# Shaping a nanobody against a bacterial polyketide cyclase/dehydrase/lipid transport protein

The surface this nanobody covers centres on a helical stretch of the target, a bacterial protein of the polyketide cyclase/dehydrase/lipid transport family. Loops flank the helix, and the patch mixes hydrophobic side chains with acidic ones. All structures and binding outcomes here are computed rather than measured.

Target sequence: MECYNSAVIKASAEKVFDTLKNFHDMSWSKNVVNQLDPVGDRKSDEVGAKRVLNGAFSETLKAMNPQEKSFSYSIDDGPGPLSKDNVDGYIGNVKVLPITEDNTSLVVWTCKWQRDKEGGVADFCNPIYHALLQDLKAHFST

Starting nanobody: DVQLQASGGGSVQAGGSLRLSCVASQNNVTFFWVGWYRQVPGSQRERVALILNKRILYAGSVEGRFTISRDNAKNSIYLQMNNLKPEDSAVYYCRADDKRMYWGQGTQVTVSS

The two are predicted to dock like this:
């Protein structure tokens, strides 16, 4: 079970990844994320760093690969279909691919999960990732 | 525990308008996710409009004709449906999520040619 969302961002892959890799700073997405609380003692780019988004999405950084411009995170508990009682093994992955022709970026945001007891994880997550990518586009359009 | 009550369905001729309402029974909780879905018998429920925090999203088939809104003081979610077409006929369901998922009971919309 999986979802795939992507967008072209009018900025270099380095700038885009530098923005996205900051696990404790989602100020680029003010229309989707209105609160971010770092949890624990890990730094923003350290595996094991934790955050709570909008008081409801509990997430842990699982992998950081600067050479590939990618990182992965788990959703340990969340609202609605992302409740730990409904979904298992939810992993999100962000990868930034350079588009060398015009020095822009393709951002690929994927997610996978093992179990969706009540259904509805994809229907819930796809609009959220779409909205996050819209905020990212707007952030780099100013 | 929150209950959602959907209302405002009915029959209209093509080109007409309807306004659907969805009232939460009691609420001191801010919903992150509020939306309207519709279902035709034999099909899966489809999302037609969504407020996701500060973002509003519409299905392509209703964009420009439908407007979702909310009034937190009245614990209410609305769907203004303009320029209705026969293919908009369905049972419409409201949804709101916080820690849990809440669904309203359906309200029938029937659009005649």

Residues are numbered sequentially along each chain, with no antibody numbering scheme. The target's helix presents Asp123, Phe124, Pro127, Ile128 and Asp135, with Asn31 and Val32 in one neighbouring loop and Gly80 and Pro81 in another. Each candidate is made from the reference, the best design so far, and compared with it.

## L50M

The binder's Leu50, in CDR2, rests against the target's Pro127. When L50M modifies the binder, its predicted affinity falls. Met50 still meets Pro127, and the binder's Asn53 now leans on the target's Asn34. The contacts do not explain the loss, though a flexible methionine may fit the proline ring less snugly than a branched leucine.

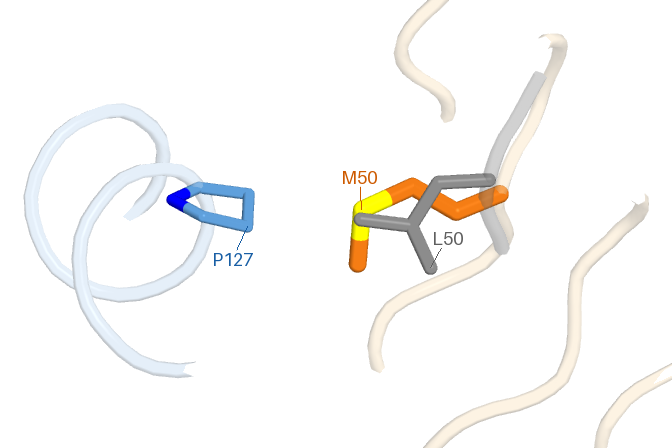
L50M beside the target's Pro127, with the old side chain in gray, the new one in orange and target residues in blue. Only one of the repeated predictions is pictured each time, with dashes for its possible hydrogen bonds; only those that persist from model to model count as bonds in the text.

## F32L

In CDR1, Phe32 lies against the target's Asn54, Phe57 and Ile128. After F32L, the modelled binder holds on more loosely than the reference does. Leu32 keeps Asn54 and finds Pro79, but leaves Phe57 and Ile128, and the binder's Arg47 loses its salt bridge to the target's Asp123. The aromatic ring probably spans a hydrophobic patch that leucine cannot cover.

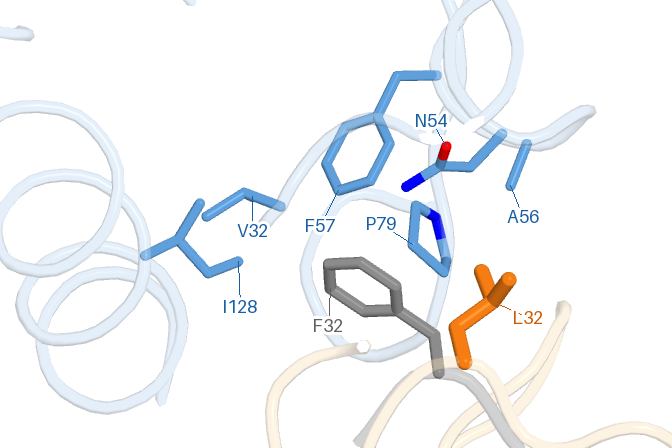
F32L among target residues including Asn54, Phe57, Pro79 and Ile128.

## L50P/L52E

Both CDR2 leucines contact the target's Pro127, and Leu52 also reaches Val32 and Ile128. With L50P/L52E, the candidate likely ranks far below the reference as a binder. No reliable bound arrangement emerges. Proline could distort the backbone and glutamate could bring charge into a hydrophobic patch, but their effects cannot be separated.

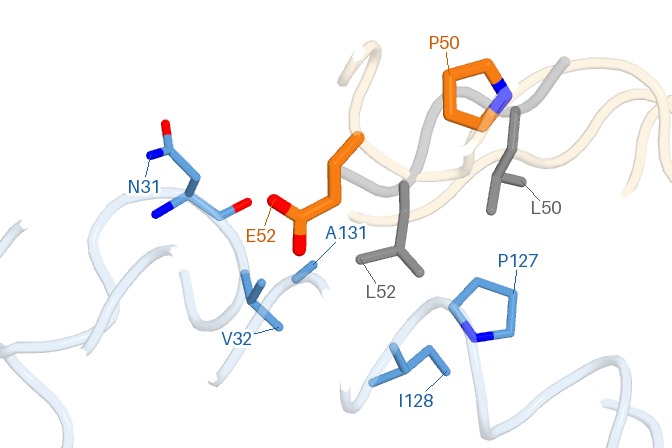
L50P/L52E near the target's Val32, Pro127 and Ile128.

## N53G/L57M

In CDR2, Asn53 hydrogen-bonds to the target's Asn34 and the backbone of Asn31 and Val32, while Leu57 sits against Pro127 and His130. With N53G/L57M, predicted binding goes up, and this candidate becomes the reference. Gly53 only grazes Asn31, and Met57 keeps leucine's partners, so the contacts do not account for the gain. Glycine may relax the turn, or methionine may fit better; neither swap is tested alone.

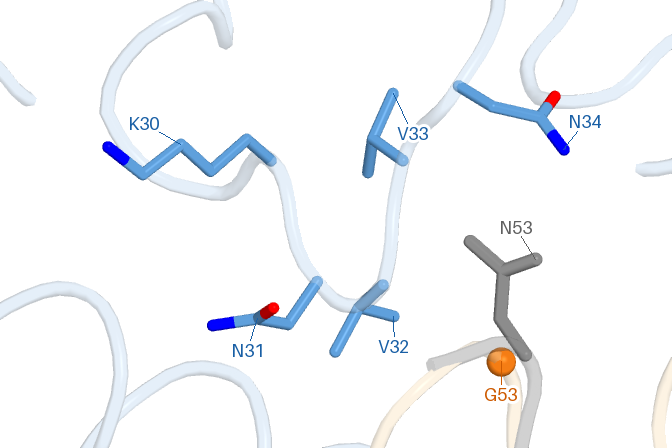
N53G beside the target loop from Lys30 to Asn34.

## L52F/G53M

Leu52 nestles among the target's Val32, Pro127 and Ile128, while Gly53 just skims Asn31. Engineered into the reference, L52F/G53M is predicted to loosen binding. Phe52 leaves Pro127, Met53 meets the target's Asn54, and the binder's Lys54 loses its backbone hydrogen bond with Asn31. The combined bulk may push CDR2 out of place.

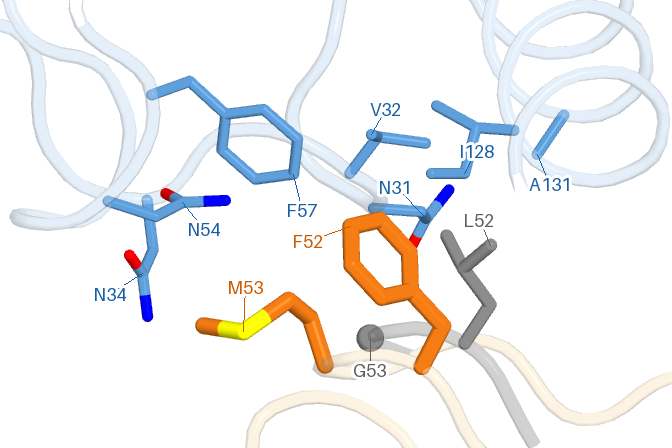
L52F/G53M with target residues including Asn31, Val32, Asn54 and Ile128.

## R55L

Arg55 of CDR2 runs along the target's Asn31, Ala131 and Gln134 and forms a salt bridge with Asp135. Against the target, the R55L variant performs far worse than the reference in the prediction. Leu55 retains only Ala131. This site seems to need both arginine's reach and its positive charge.

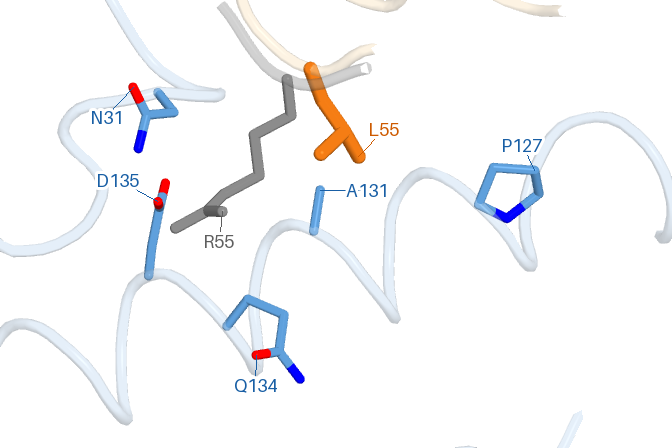
R55L facing the target's Asn31, Ala131, Gln134 and Asp135.

## L50A

This swap shortens Leu50, a partner of the target's Pro127, to a methyl group. Through L50A, the binder's predicted affinity falls steeply. The complex can no longer be modelled with confidence. Alanine probably leaves a gap over the proline, suggesting that a modest-looking contact can matter a great deal.

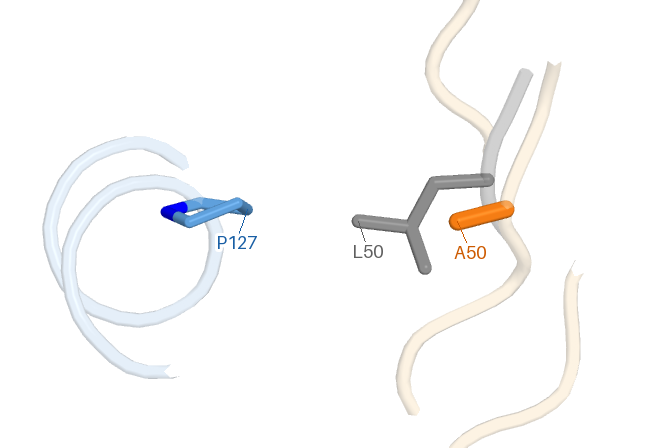
L50A next to the target's Pro127.

## W33L/R55N

Trp33 of CDR1 covers the target's Phe124 and Ile128, and Arg55 pairs with Asp135. After W33L/R55N, the binder is expected to hold on far more loosely than the reference does. Its position on the target becomes uncertain. Given R55L, losing arginine could suffice, so the cost of removing the aromatic ring is unknown.

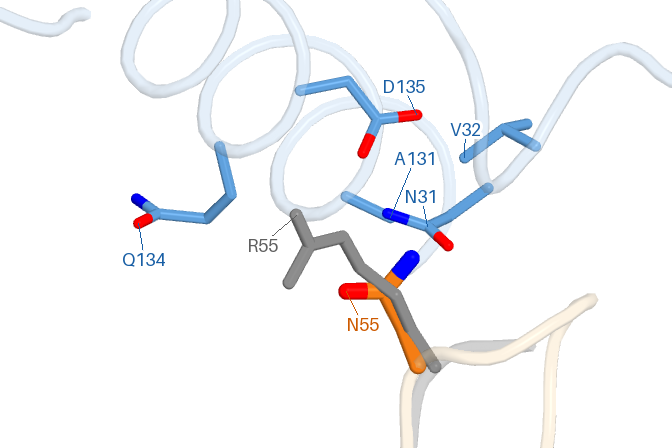
R55N near the target's Asn31, Ala131, Gln134 and Asp135.

## R95I

At the base of CDR3, Arg95 forms a salt bridge with the target's Asp123. With R95I, the candidate likely ranks far below the reference as a binder. The prediction yields no trustworthy complex. Asp123 is also held by the binder's Tyr37 and Arg47, and isoleucine presumably leaves this enclosed carboxylate short of a charged partner.

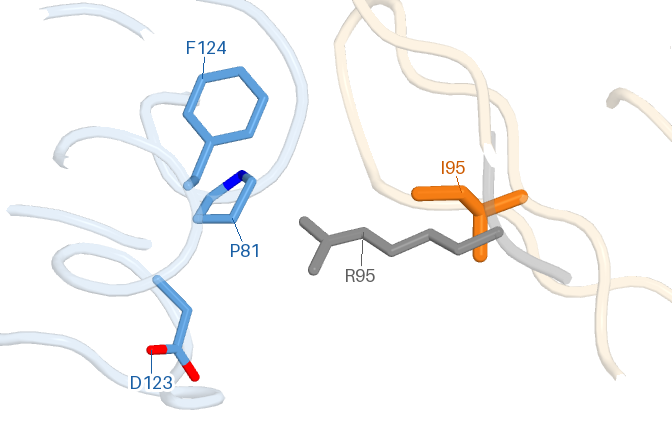
R95I with the target's Pro81, Asp123 and Phe124.

## R100H

Arg100 in CDR3 merely brushes the target's Gly80. With R100H, computed binding stays about where it is, and the reference is kept. His100 makes the same glancing contact, which suggests that this side chain contributes little to the interface.

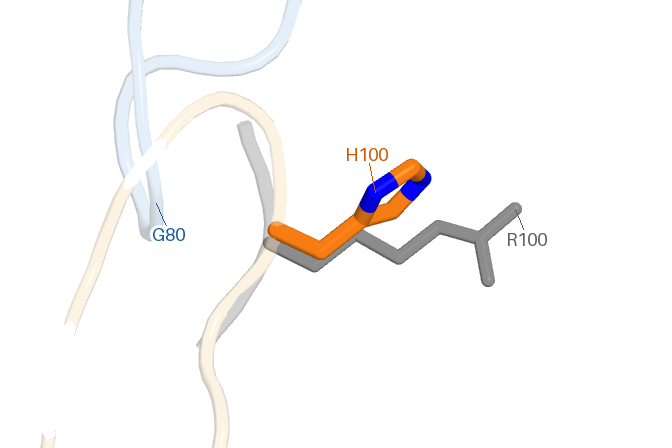
R100H near the target's Gly80.

## M101R

Met101, also in CDR3, lies over the target's Gly80 and Pro81. Engineered into the reference, M101R tightens predicted binding and is carried forward. Arg101 keeps both contacts and adds a salt bridge to Glu118, along with hydrogen bonds to Asn86 and the backbone of Gly119. Its hydrocarbon stem apparently does methionine's job while its charged tip reaches polar groups beyond.

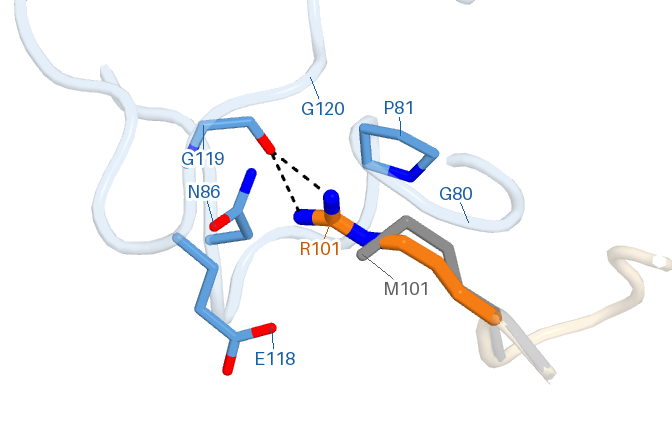
M101R with target residues including Gly80, Pro81, Asn86, Glu118 and Gly119.

## R55V/R101V

The binder's Arg55 and Arg101 pair with the target's Asp135 and Glu118, respectively. In the model, the R55V/R101V variant performs far worse than the reference. Val55 touches Asn31 and Ala131, and Val101 stays on Gly80 and Pro81, but the salt bridges are gone, as are the hydrogen bonds from position 101. Hydrophobic contact alone seems a poor substitute, though each swap's share is unknown.

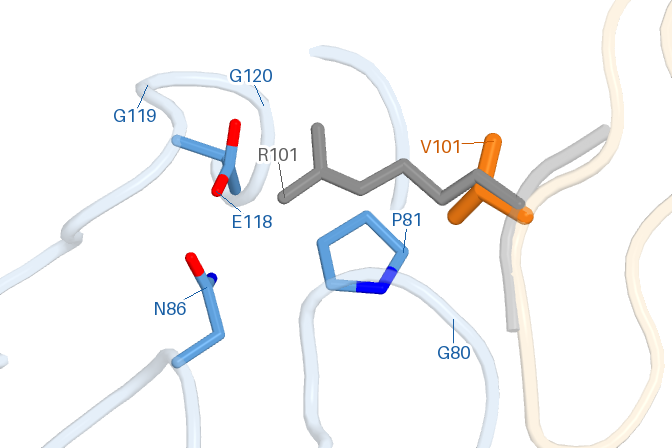
R101V with target residues including Gly80, Pro81, Asn86 and Glu118.

## L50F

Here an aromatic ring replaces Leu50, which sits on the target's Pro127. When L50F modifies the binder, its expected affinity drops sharply. Phe50 still touches Pro127, but the binder's Phe32 and Leu52 lose the target's Val32, and Trp33 loses Ile128. The ring probably crowds its neighbours. Alongside the alanine and methionine results, this points to a space closely matched to leucine.

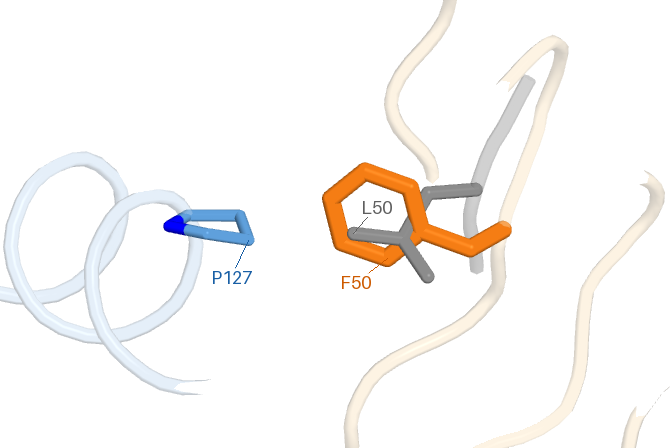
L50F against the target's Pro127.

## L50M/D98Q

Leu50 contacts the target's Pro127, while Asp98 in CDR3 makes a backbone-to-backbone hydrogen bond with Gly80. After L50M/D98Q, the modelled binder grips more loosely than the reference does. Both interactions survive, although the binder's Arg101 slips off Gly80. L50M alone was unfavorable earlier and may explain this result, leaving the effect of D98Q open.

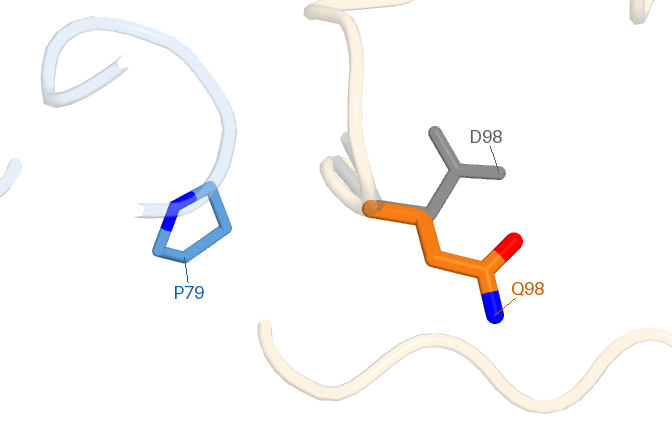
D98Q beside the target's Pro79.

## W33Y

Trp33 in CDR1 lies across the target's Phe124 and Ile128. With W33Y, the candidate likely ranks above the reference as a binder, and it becomes the new reference. Tyr33 keeps Phe124 but gives up Ile128, and the binder's Leu52 loses Val32. The contacts do not explain the improvement; perhaps the smaller ring seats more easily against the helix.

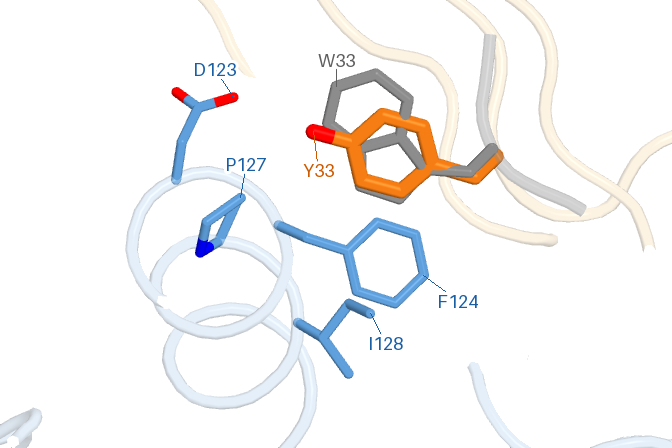
W33Y with the target's Asp123, Phe124, Pro127 and Ile128.

## What this target wants from a binder

The best design carries W33Y/N53G/L57M/M101R. It is predicted to bind far better than the starting nanobody, with a confidently modelled interface.

Final nanobody: DVQLQASGGGSVQAGGSLRLSCVASQNNVTFFYVGWYRQVPGSQRERVALILGKRIMYAGSVEGRFTISRDNAKNSIYLQMNNLKPEDSAVYYCRADDKRRYWGQGTQVTVSS

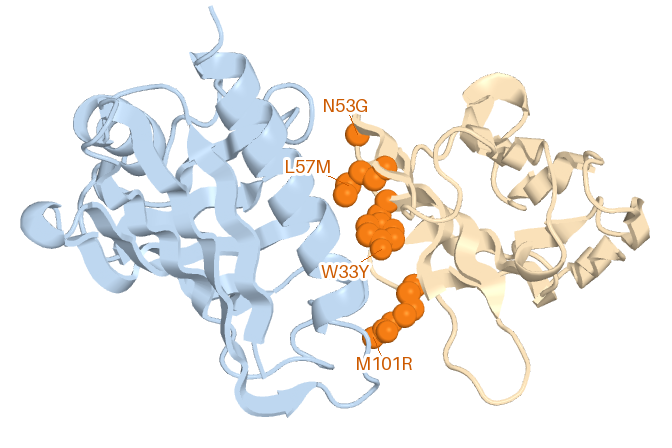
The whole final complex, with the target in pale blue, the binder in pale orange and the side chains that differ from the start as orange spheres.

The predictions favor a closely fitted hydrophobic centre. The binder's Leu50 belongs on the target's Pro127, and Phe32 on Phe57 and Ile128. At position 33, tyrosine is preferred to tryptophan against Phe124. Leu52 is retained over Pro127 and Ile128, and Gly53 with Met57 is favored as a pair, though these positions were only changed in combination.

Around that centre, the predictions favor arginines facing the target's acids: Arg95 at Asp123, supported by Tyr37 and Arg47, Arg55 at Asp135, and Arg101 at Glu118. Backbone hydrogen bonds tie the binder's Lys54 to Asn31, and its Asp98 and Lys99 to Gly80. Position 100 accepts either arginine or histidine.

The models argue against trading those arginines for short hydrophobic side chains, replacing Leu50 with something smaller, bulkier or more flexible, swapping Phe32 for leucine, or enlarging positions 52 and 53 together.